# Substitutions in a nanobody against ribosomal protein uS4

The target is uS4 from Flavobacteriales, a protein of the small ribosomal subunit. The site combines a strand, neighbouring loops and one face of a helix. Every complex here is a model, and every binding outcome a prediction rather than a measurement.

Target sequence: MYINKMARYIGPKNKRSIKFGIKNKRYPTGKPKIINFNKSNYSIQLLEKQKIKYIYGILEKQFRKIFEKAYKKKGITGEILLQLCESRLDNVVYRLNFANTRPGARQLVTHRHIFVNGKIVNIPSFTLKPGDRISVKEKLKDETIKQISKKKPKSWLKLELKFNQITGIFKYIPMRDQLTEKIKERLVVELYSK

Starting nanobody: QVQLQESGGGLVQAGGSLRLSCAASGRTSDLEMIGWFRQAPGKEREFVATVIWPLNALVYADFVKGRFTLSRDNAKNMVYLQMNSLKPEDTAVYYCGANYKFLGPPDPESYKYWGQGTQVTVSS

Predicted complex (target, then binder):
């Protein structure tokens, strides 16, 4: 159930009253959370978890489910956790540069602008499989072409431009060493194993 | 890129108070972290307190124990550190650091932009 105090976002409509974070309007608002940090394993582990959740735009309930799935699979749980996060549709849409932010990519998905193998998929948490083809709604094609030309996709992704169609391909699940964000996923495994 | 200027340091007796200010200029609208660190002579730069906008969080080092309070004035691009009940061991140069990305626990390496620092001296 989505009930987390977000009854209504009435956020900053007055551009002059909020300068810090104005581009990041999707950040939580209200009274700040107070965190006492020490160099204990728990404080470090907690903040590393929050970092991963923030990177991928995943709330705690879903993130714990992803962890449980990774824990059950054979292999290194921390690496599988990140591979499952990377395989999410909203993340792949972002990595393909169909949007310039992950919240923007999530919005494209939820607003039914994204096709997977020719069918609309509006679930940001949809897990892609190697070989899956991702495309955008026709009316967004010109804007998307401009966006994707700005940088090269990651090696596990491919962009095809043919006639009037843009297709991204999720070629394979990336190896851990291909993920360059400074993430200490071991800390999250330790946190959830307590 | 962002530029940071600390102010408000000085000499104060033990038990006294100071308010440090960090003025941010340049590209500020997409900063994700602004925090305070301190460095005493011969020691490494030490985390004190930080704002993390992605989490809507104020994070304090454990040694602070409620003595220091972060606040922010988003309209003025200011972050403040109110320091109360100061002790001689709080003597250090205090630095404001910032980064455009939240990189996890508040390690000096996570902050790529720094001011020049302001001296705080607490006499016994």
């Amino acid at each position: 159930m989505y009930i987390n105090k977000m009854a209504r976002y009435i956020g900053p409509k007055n551009k002059r009253s909020i300068k810090f974070g104005i581009k990041n309007k999707r950040y939580p608002t209200g009274k700040p959370k107070i965190i006492n940090f020490n160099k204990s394993n728990y404080s470090i582990q907690l903040l590393e978890k929050q970092k991963i959740k923030y990177i991928y735009g995943i709330l705690e309930k879903q993130f714990r489910k992803i962890f449980e799935k990774a824990y059950k699979k054979k292999g290194i749980t921390g690496e599988i956790l990140l591979q499952l996060c990377e395989s999410r549709l909203d993340n792949v849409v972002y990595r393909l540069n169909f949007a310039n932010t992950r919240p923007g990519a999530r919005q494209l998905v939820t607003h039914r602008h994204i096709f997977v193998n020719g069918k609309i998929v509006n679930i940001p948490s949809f897990t892609l499989k190697p070989g899956d083809r991702i495309s955008v709604k026709e009316k967004l094609k010109d804007e998307t072409i401009k966006q994707i030309s700005k940088k090269k996709p990651k090696s596990w992704l491919k962009l095809e431009l043919k006639f009037n169609q843009i297709t991204g391909i999720f070629k394979y699940i990336p190896m851990r060493d291909q993920l360059t964000e400074k993430i200490k996923e071991r800390l999250v495994v330790e946190l959830y194993s307590k | 890129q962002v530029q940071l200027q600390e102010s408000g340091g000085g000499l104060v007796q033990a038990g006294g108070s100071l308010r440090l200010s960090c003025a941010a200029s340049g590209r500020t609208s997409d900063l994700e972290m602004i925090g305070w660190f301190r460095q005493a002579p011969g020691k490494e730069r030490e985390f004190v307190a930080t704002v993390i906008w992605p989490l809507n969080a104020l994070v304090y080092a454990d040694f602070v124990k409620g003595r220091f309070t972060l606040s922010r004035d988003n309209a003025k691009n200011m972050v403040y550190l109110q320091m109360n009940s100061l002790k001689p061991e709080d003597t250090a140069v205090y630095y404001c650091g910032a980064n455009y990305k939240f990189l996890g626990p508040p390690d000096p390496e996570s902050y790529k932009y720094w001011g020049q620092g302001t001296q705080v001296t607490v006499s016994s």

Numbering is sequential along each chain, not by an antibody scheme. Each trial modifies the parent, the best design so far, and its substitutions are kept only if they improve on it.

## E32P + L55N

The binder's Glu32, in CDR1, hydrogen-bonds to target Tyr27 and Tyr54, while its CDR2 Leu55 rests against target Gln50. Does E32P + L55N tighten or loosen the modelled complex?

It loosens it, leaving no reliable placement. Lost hydrogen bonds or lost leucine packing could be responsible.

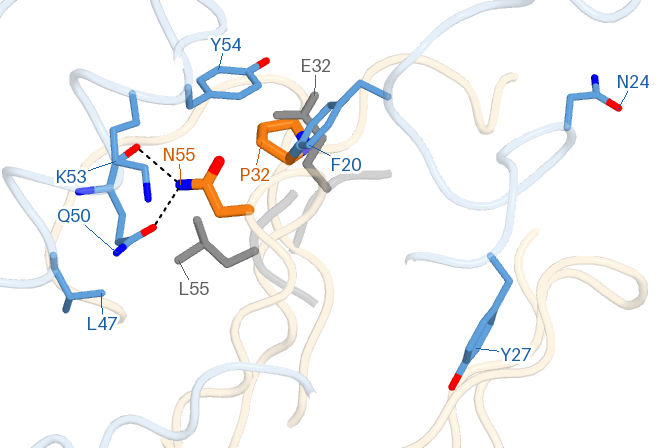
E32P and L55N near target Tyr27, Gln50 and Tyr54, with old side chains gray, new ones orange and target residues blue. The close-ups each come from a single predicted structure, whose polar contacts are dashed; only those that persist from model to model count as bonds in the text.

## L55N + A57V

Beside Leu55, the binder's Ala57 grazes target Lys33 and Ile35. How should L55N + A57V compare with the parent?

Binding is likely impaired, and the pose is uncertain. Both trials share Asn55, which may suit this parent poorly, though neither isolates it.

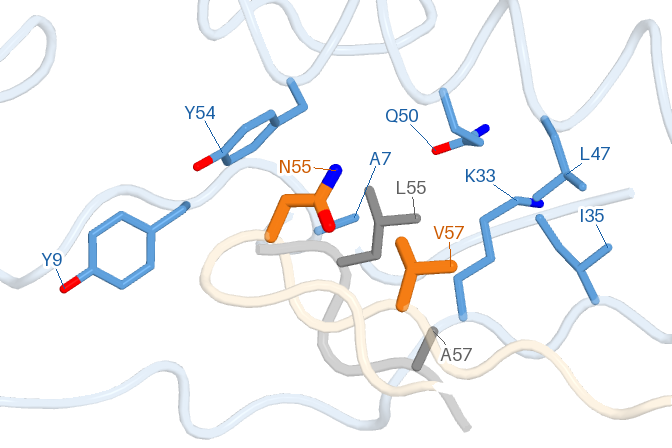
L55N and A57V near target Lys33, Ile35 and Gln50.

## P54M + P106E

The binder's Pro54 (CDR2) lies against target Tyr27 and Tyr54, and its Pro106 (CDR3) against target Phe37. Would P54M + P106E help or hurt?

It hurts predicted binding badly, with no dependable pose. Prolines stiffen loops and stack well on aromatic rings, and both benefits may be lost.

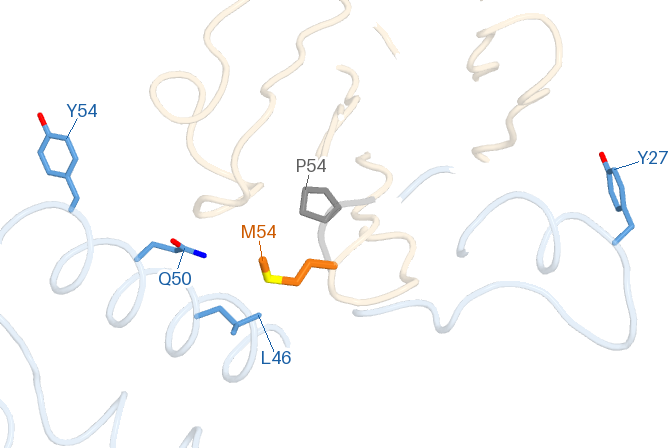
P54M near target Tyr27 and Tyr54.

## P54F + N56Y

Along from Pro54, the binder's Asn56 touches target Pro28 and Pro32 and hydrogen-bonds to the backbone of Thr29, Gly30 and Lys33. Does P54F + N56Y make the model tighter or looser?

Looser, and its arrangement is unresolved. The added rings may crowd CDR2, or the loop may miss its proline.

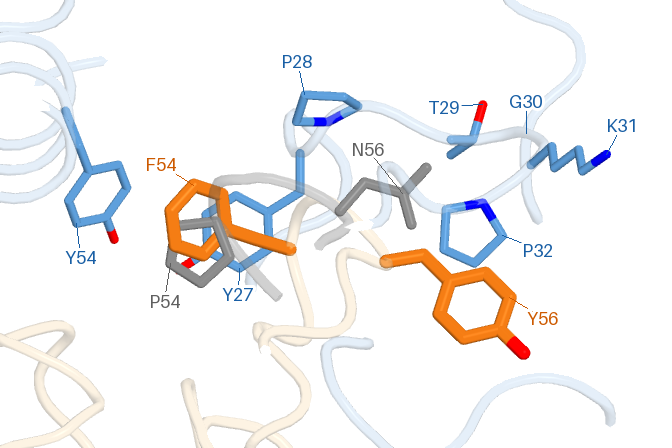
P54F and N56Y, laid onto the parent's pose, near target Tyr27, Pro28, Pro32 and Tyr54.

## P54E + G104P

The binder's Pro54 meets the target tyrosines, while Gly104 in CDR3 brushes target Glu48 and Lys51. What should we expect of P54E + G104P?

Probably weaker binding, with no settled pose. A charge may sit poorly against the rings, and proline forbids many backbone shapes that glycine allows.

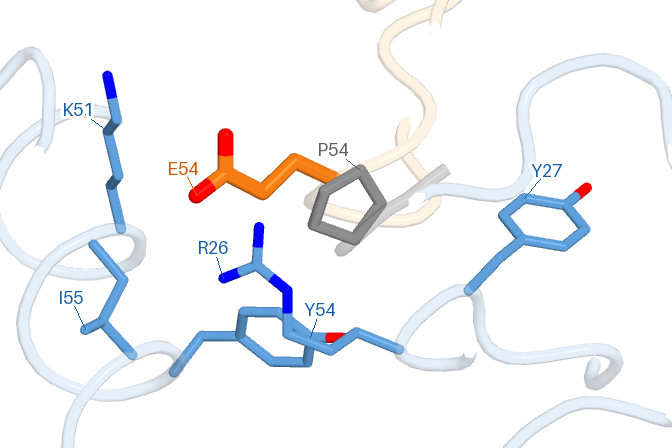
P54E near target Tyr27 and Tyr54.

## P54I + P106T

Would P54I + P106T, exchanging the binder prolines beside target Tyr27, Tyr54 and Phe37 for branched residues, help or hurt?

The prediction is that it hurts, and the docking is unclear. Even a hydrophobic replacement at 54 does not serve here, suggesting that proline's shape matters.

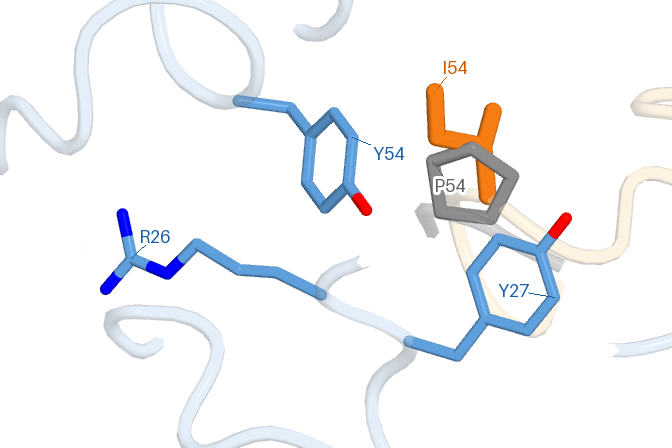
P54I near target Arg26, Tyr27 and Tyr54.

## L55I + P106Y

The binder's Leu55 contacts target Gln50, and its Pro106 contacts target Phe37. Does L55I + P106Y strengthen or weaken the computed complex?

It weakens it greatly, and no trustworthy pose emerges. Charged, polar and aromatic residues at 106 have all accompanied losses, so CDR3 may depend on that proline.

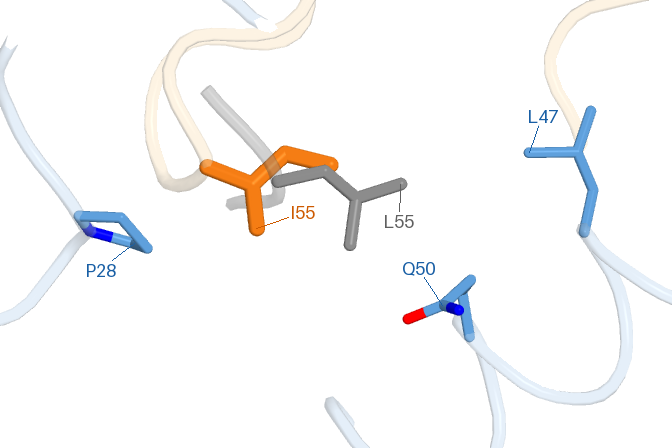
L55I, laid onto the parent's pose, near target Pro28, Leu47 and Gln50.

## T28F + N56Y

The binder's Thr28 (CDR1) leans on target Phe20, and its Asn56 holds the target loop from Pro28 to Lys33. How is T28F + N56Y expected to fare?

Likely about as well as the parent, which stays. The pose shifts, and Phe28 finds no lasting partner. Tyr56 lies along the loop, still bonding to the backbone of Gly30 and Lys33. The binder's Leu55 gains target Tyr9, while its Glu32 and Pro54 lose their hold on Tyr27, so gains and losses may cancel. Tolerance of Tyr56 also casts suspicion on P54F in the earlier pairing.

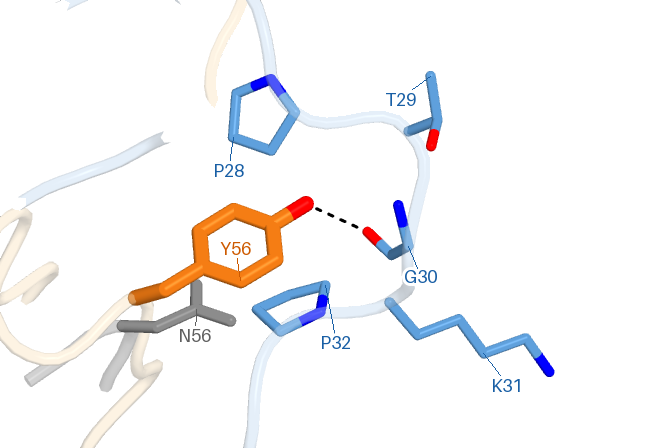
N56Y beside the target loop from Pro28 to Pro32.

## T28L + L103V

The binder's Thr28 touches target Phe20, and its CDR3 Leu103 bonds through its backbone to target Lys51. Would T28L + L103V help or hurt?

Neither, really, in the model, so the parent stands. As the pose moves, Leu28 makes no consistent contact and the binder's Leu58 leaves target Ile34. Val103 keeps the Lys51 bond, presumably because a backbone bond asks little of the side chain.

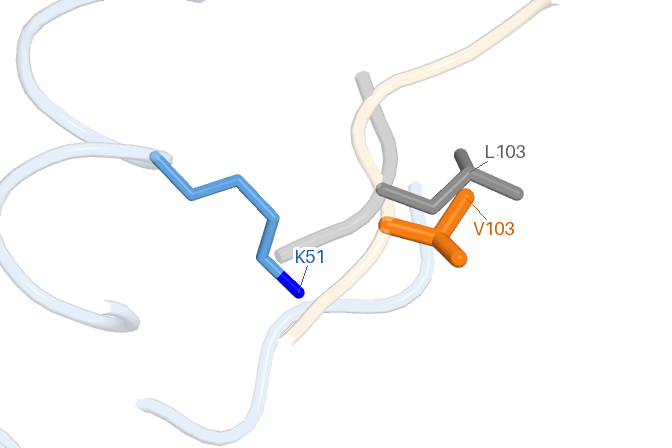
L103V beside target Lys51.

## W53V + G104L

The binder's Trp53 (CDR2) rests on target Phe20 and Tyr27, and its Gly104 skims target Glu48 and Lys51. Does W53V + G104L tighten or loosen the modelled complex?

It loosens it, and the placement becomes doubtful. Valine offers much less surface than tryptophan, and leucine may crowd the target helix.

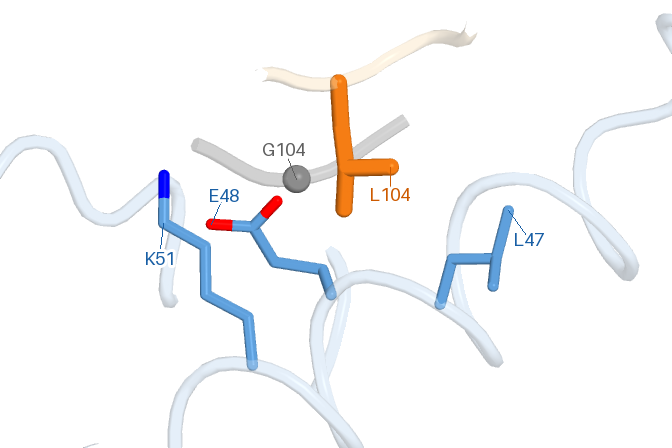
G104L near target Leu47, Glu48 and Lys51.

## E32P + A57V

The binder's Glu32 bonds to target Tyr27 and Tyr54, and its Ala57 only just reaches target Lys33 and Ile35. What is the expected outcome of E32P + A57V?

Binding is likely much improved, and this becomes the parent. Pro32 lies against target Tyr54 and Val57 against target Ile35. In the shifted pose, the binder's Leu55 gains target Lys53 and Tyr54, and its Val59 gains Leu47. Meanwhile binder Phe47, Trp53 and Leu58 lose target Phe37, Tyr27 and Ile34, respectively.

Closer nonpolar packing on the helix and strand plausibly outweighs the lost hydrogen bonds. Each substitution earlier lost ground alongside L55N, so context seems to matter, and neither can take sole credit.

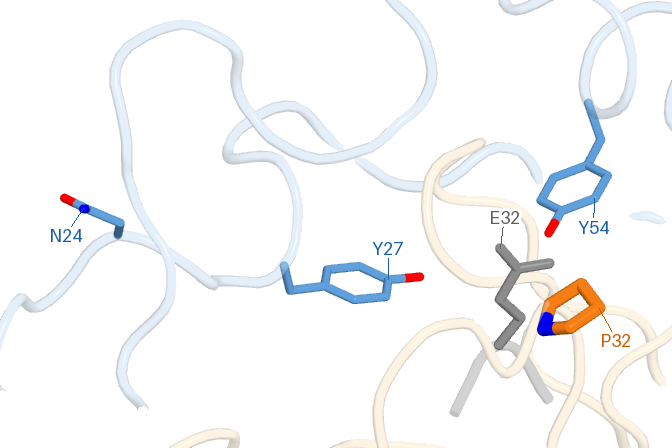
E32P near target Asn24, Tyr27 and Tyr54.

## T28E + P32L

In this parent, the binder's Thr28 has no stable contact, and its Pro32 sits against target Tyr54. Would T28E + P32L help or hurt?

It hurts the prediction severely. Leu32 still meets Tyr54, and Glu28 grazes target Lys19 through Ile22. The pose shifts, with the binder's Trp53 regaining target Tyr27 and its Leu55 losing Lys53. These contacts hardly explain so large a drop, though proline's rigidity may be missed.

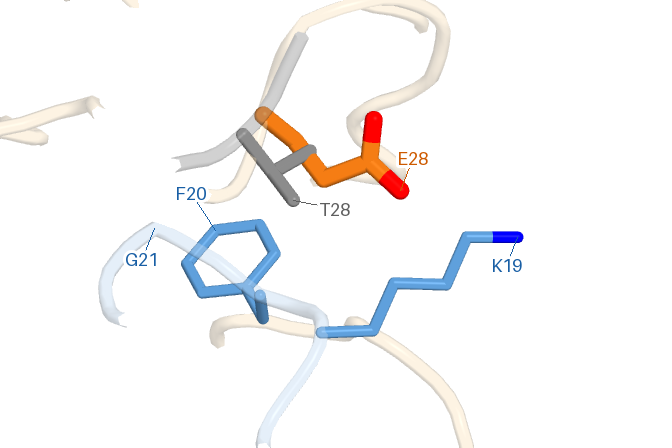
T28E near target Lys19, Phe20 and Gly21.

## I52P + L58P

In CDR2, Ile52 brushes target Gln50, while Leu58 touches target Pro32 and pairs its backbone with target Lys33 and Ile35. Does I52P + L58P tighten or loosen the model?

It loosens it sharply, with no credible pose. Proline has no backbone NH to donate, so at 58 it probably disrupts the strand pairing, though Pro52 may contribute.

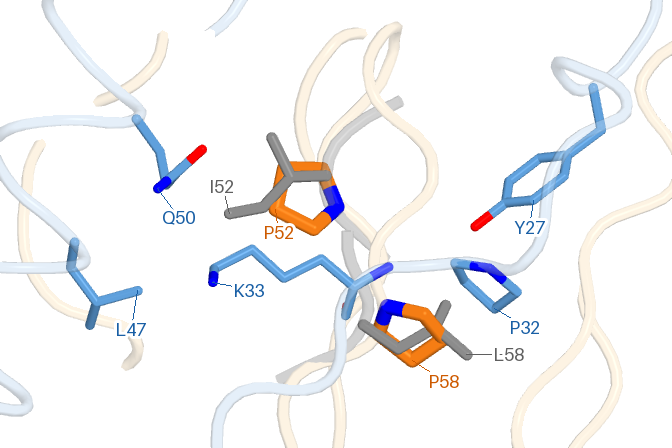
I52P and L58P, laid onto the parent's pose, near target Pro32, Lys33 and Gln50.

## V51Y + F102Q

The binder's Val51 (CDR2) makes no persistent contact, whereas its Phe102 (CDR3) covers target Gln50, Lys51 and Tyr54. How should V51Y + F102Q compare with the parent?

Binding is likely far weaker, and the pose is undetermined. Glutamine removes a broad nonpolar face from against the helix, and Tyr51 could strain the nanobody itself.

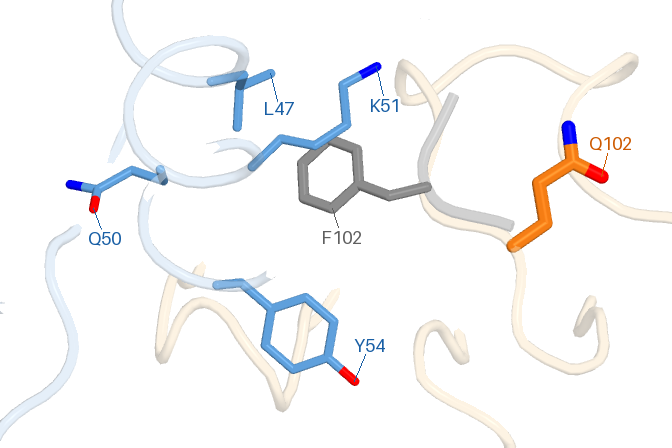
F102Q near target Leu47, Gln50, Lys51 and Tyr54.

## S29Q + L55N

The binder's Ser29 (CDR1) now has no regular partner, and its Leu55 rests against target Gln50, Lys53 and Tyr54. Would S29Q + L55N help or hurt?

It helps predicted binding, and becomes the parent. Gln29 stays unengaged, but Asn55 hydrogen-bonds to the side chain and backbone of Gln50 while still touching Tyr54. With the pose adjusting, the binder's Trp53 gains target Pro28 and its Val57 gains Gln50.

Why did Asn55 accompany losses before? Perhaps it takes Pro32 and Val57 together to position its amide, although an indirect effect of Gln29 remains possible.

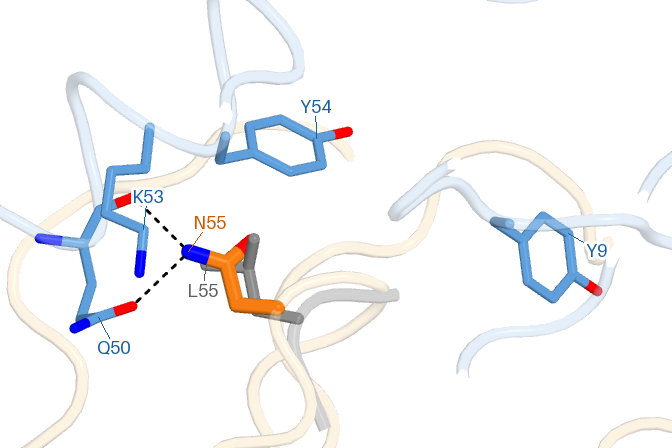
L55N near target Gln50, Lys53 and Tyr54.

## D30L + W53F

The binder's Asp30 (CDR1) lightly touches target Tyr54, and its Trp53 rests on target Pro28. Does D30L + W53F tighten or loosen the computed complex?

It loosens it greatly. The pose shifts: Leu30 meets target Thr101, Phe53 lies against Tyr27 instead of Pro28, and the binder's Leu58 regains target Ile34. Both smaller residues tried at 53 accompany losses, hinting that tryptophan's size matters, but Leu30 could be responsible here.

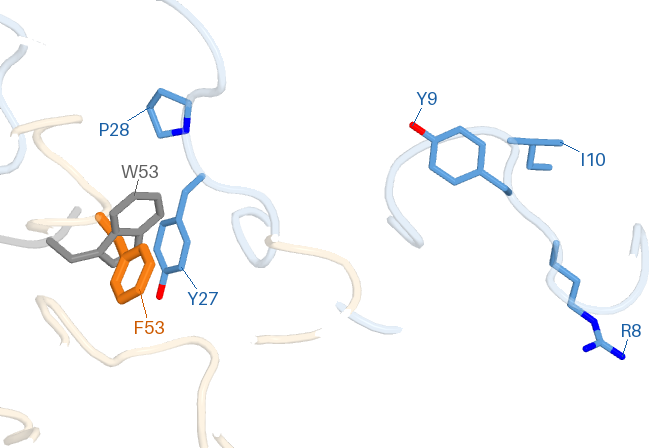
W53F near target Tyr9, Tyr27 and Pro28.

## What this target wants from a binder

The best design carries S29Q + E32P + L55N + A57V. It is predicted to bind far better than the start, with moderate confidence in its interface.

Final nanobody: QVQLQESGGGLVQAGGSLRLSCAASGRTQDLPMIGWFRQAPGKEREFVATVIWPNNVLVYADFVKGRFTLSRDNAKNMVYLQMNSLKPEDTAVYYCGANYKFLGPPDPESYKYWGQGTQVTVSS

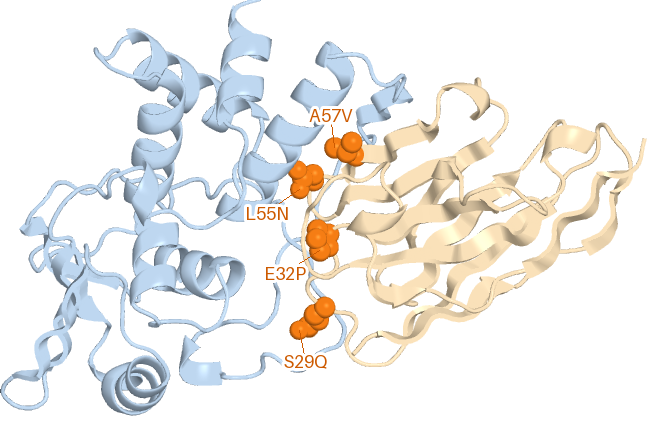
The final complex, with the target pale blue, the binder pale orange and side chains that differ from the start as orange spheres.

The predictions favor a binder whose backbone, at Asn56, Leu58, Tyr60 and Asp62, pairs with the target strand from Lys33 to Phe37. They favor compact nonpolar side chains beside it, with Val57 and Val59 against target Ile35.

On the helix, they favor rings around target Tyr54, supplied by the binder's Pro32, Pro54 and Phe102, and an amide at 55 for target Gln50, provided Pro32 and Val57 are present. The binder's Pro105 and Pro106 cover target Leu47, with Pro106 also on Phe37, and its large Trp53 meets target Pro28. Binder positions 28, 56 and 103 appear more tolerant.

Since substitutions always came in pairs, the cautions are inferences. The models argue against putting proline into the paired strand, replacing the prolines at 32, 54 or 106, shrinking Trp53, making 102 polar or enlarging Gly104.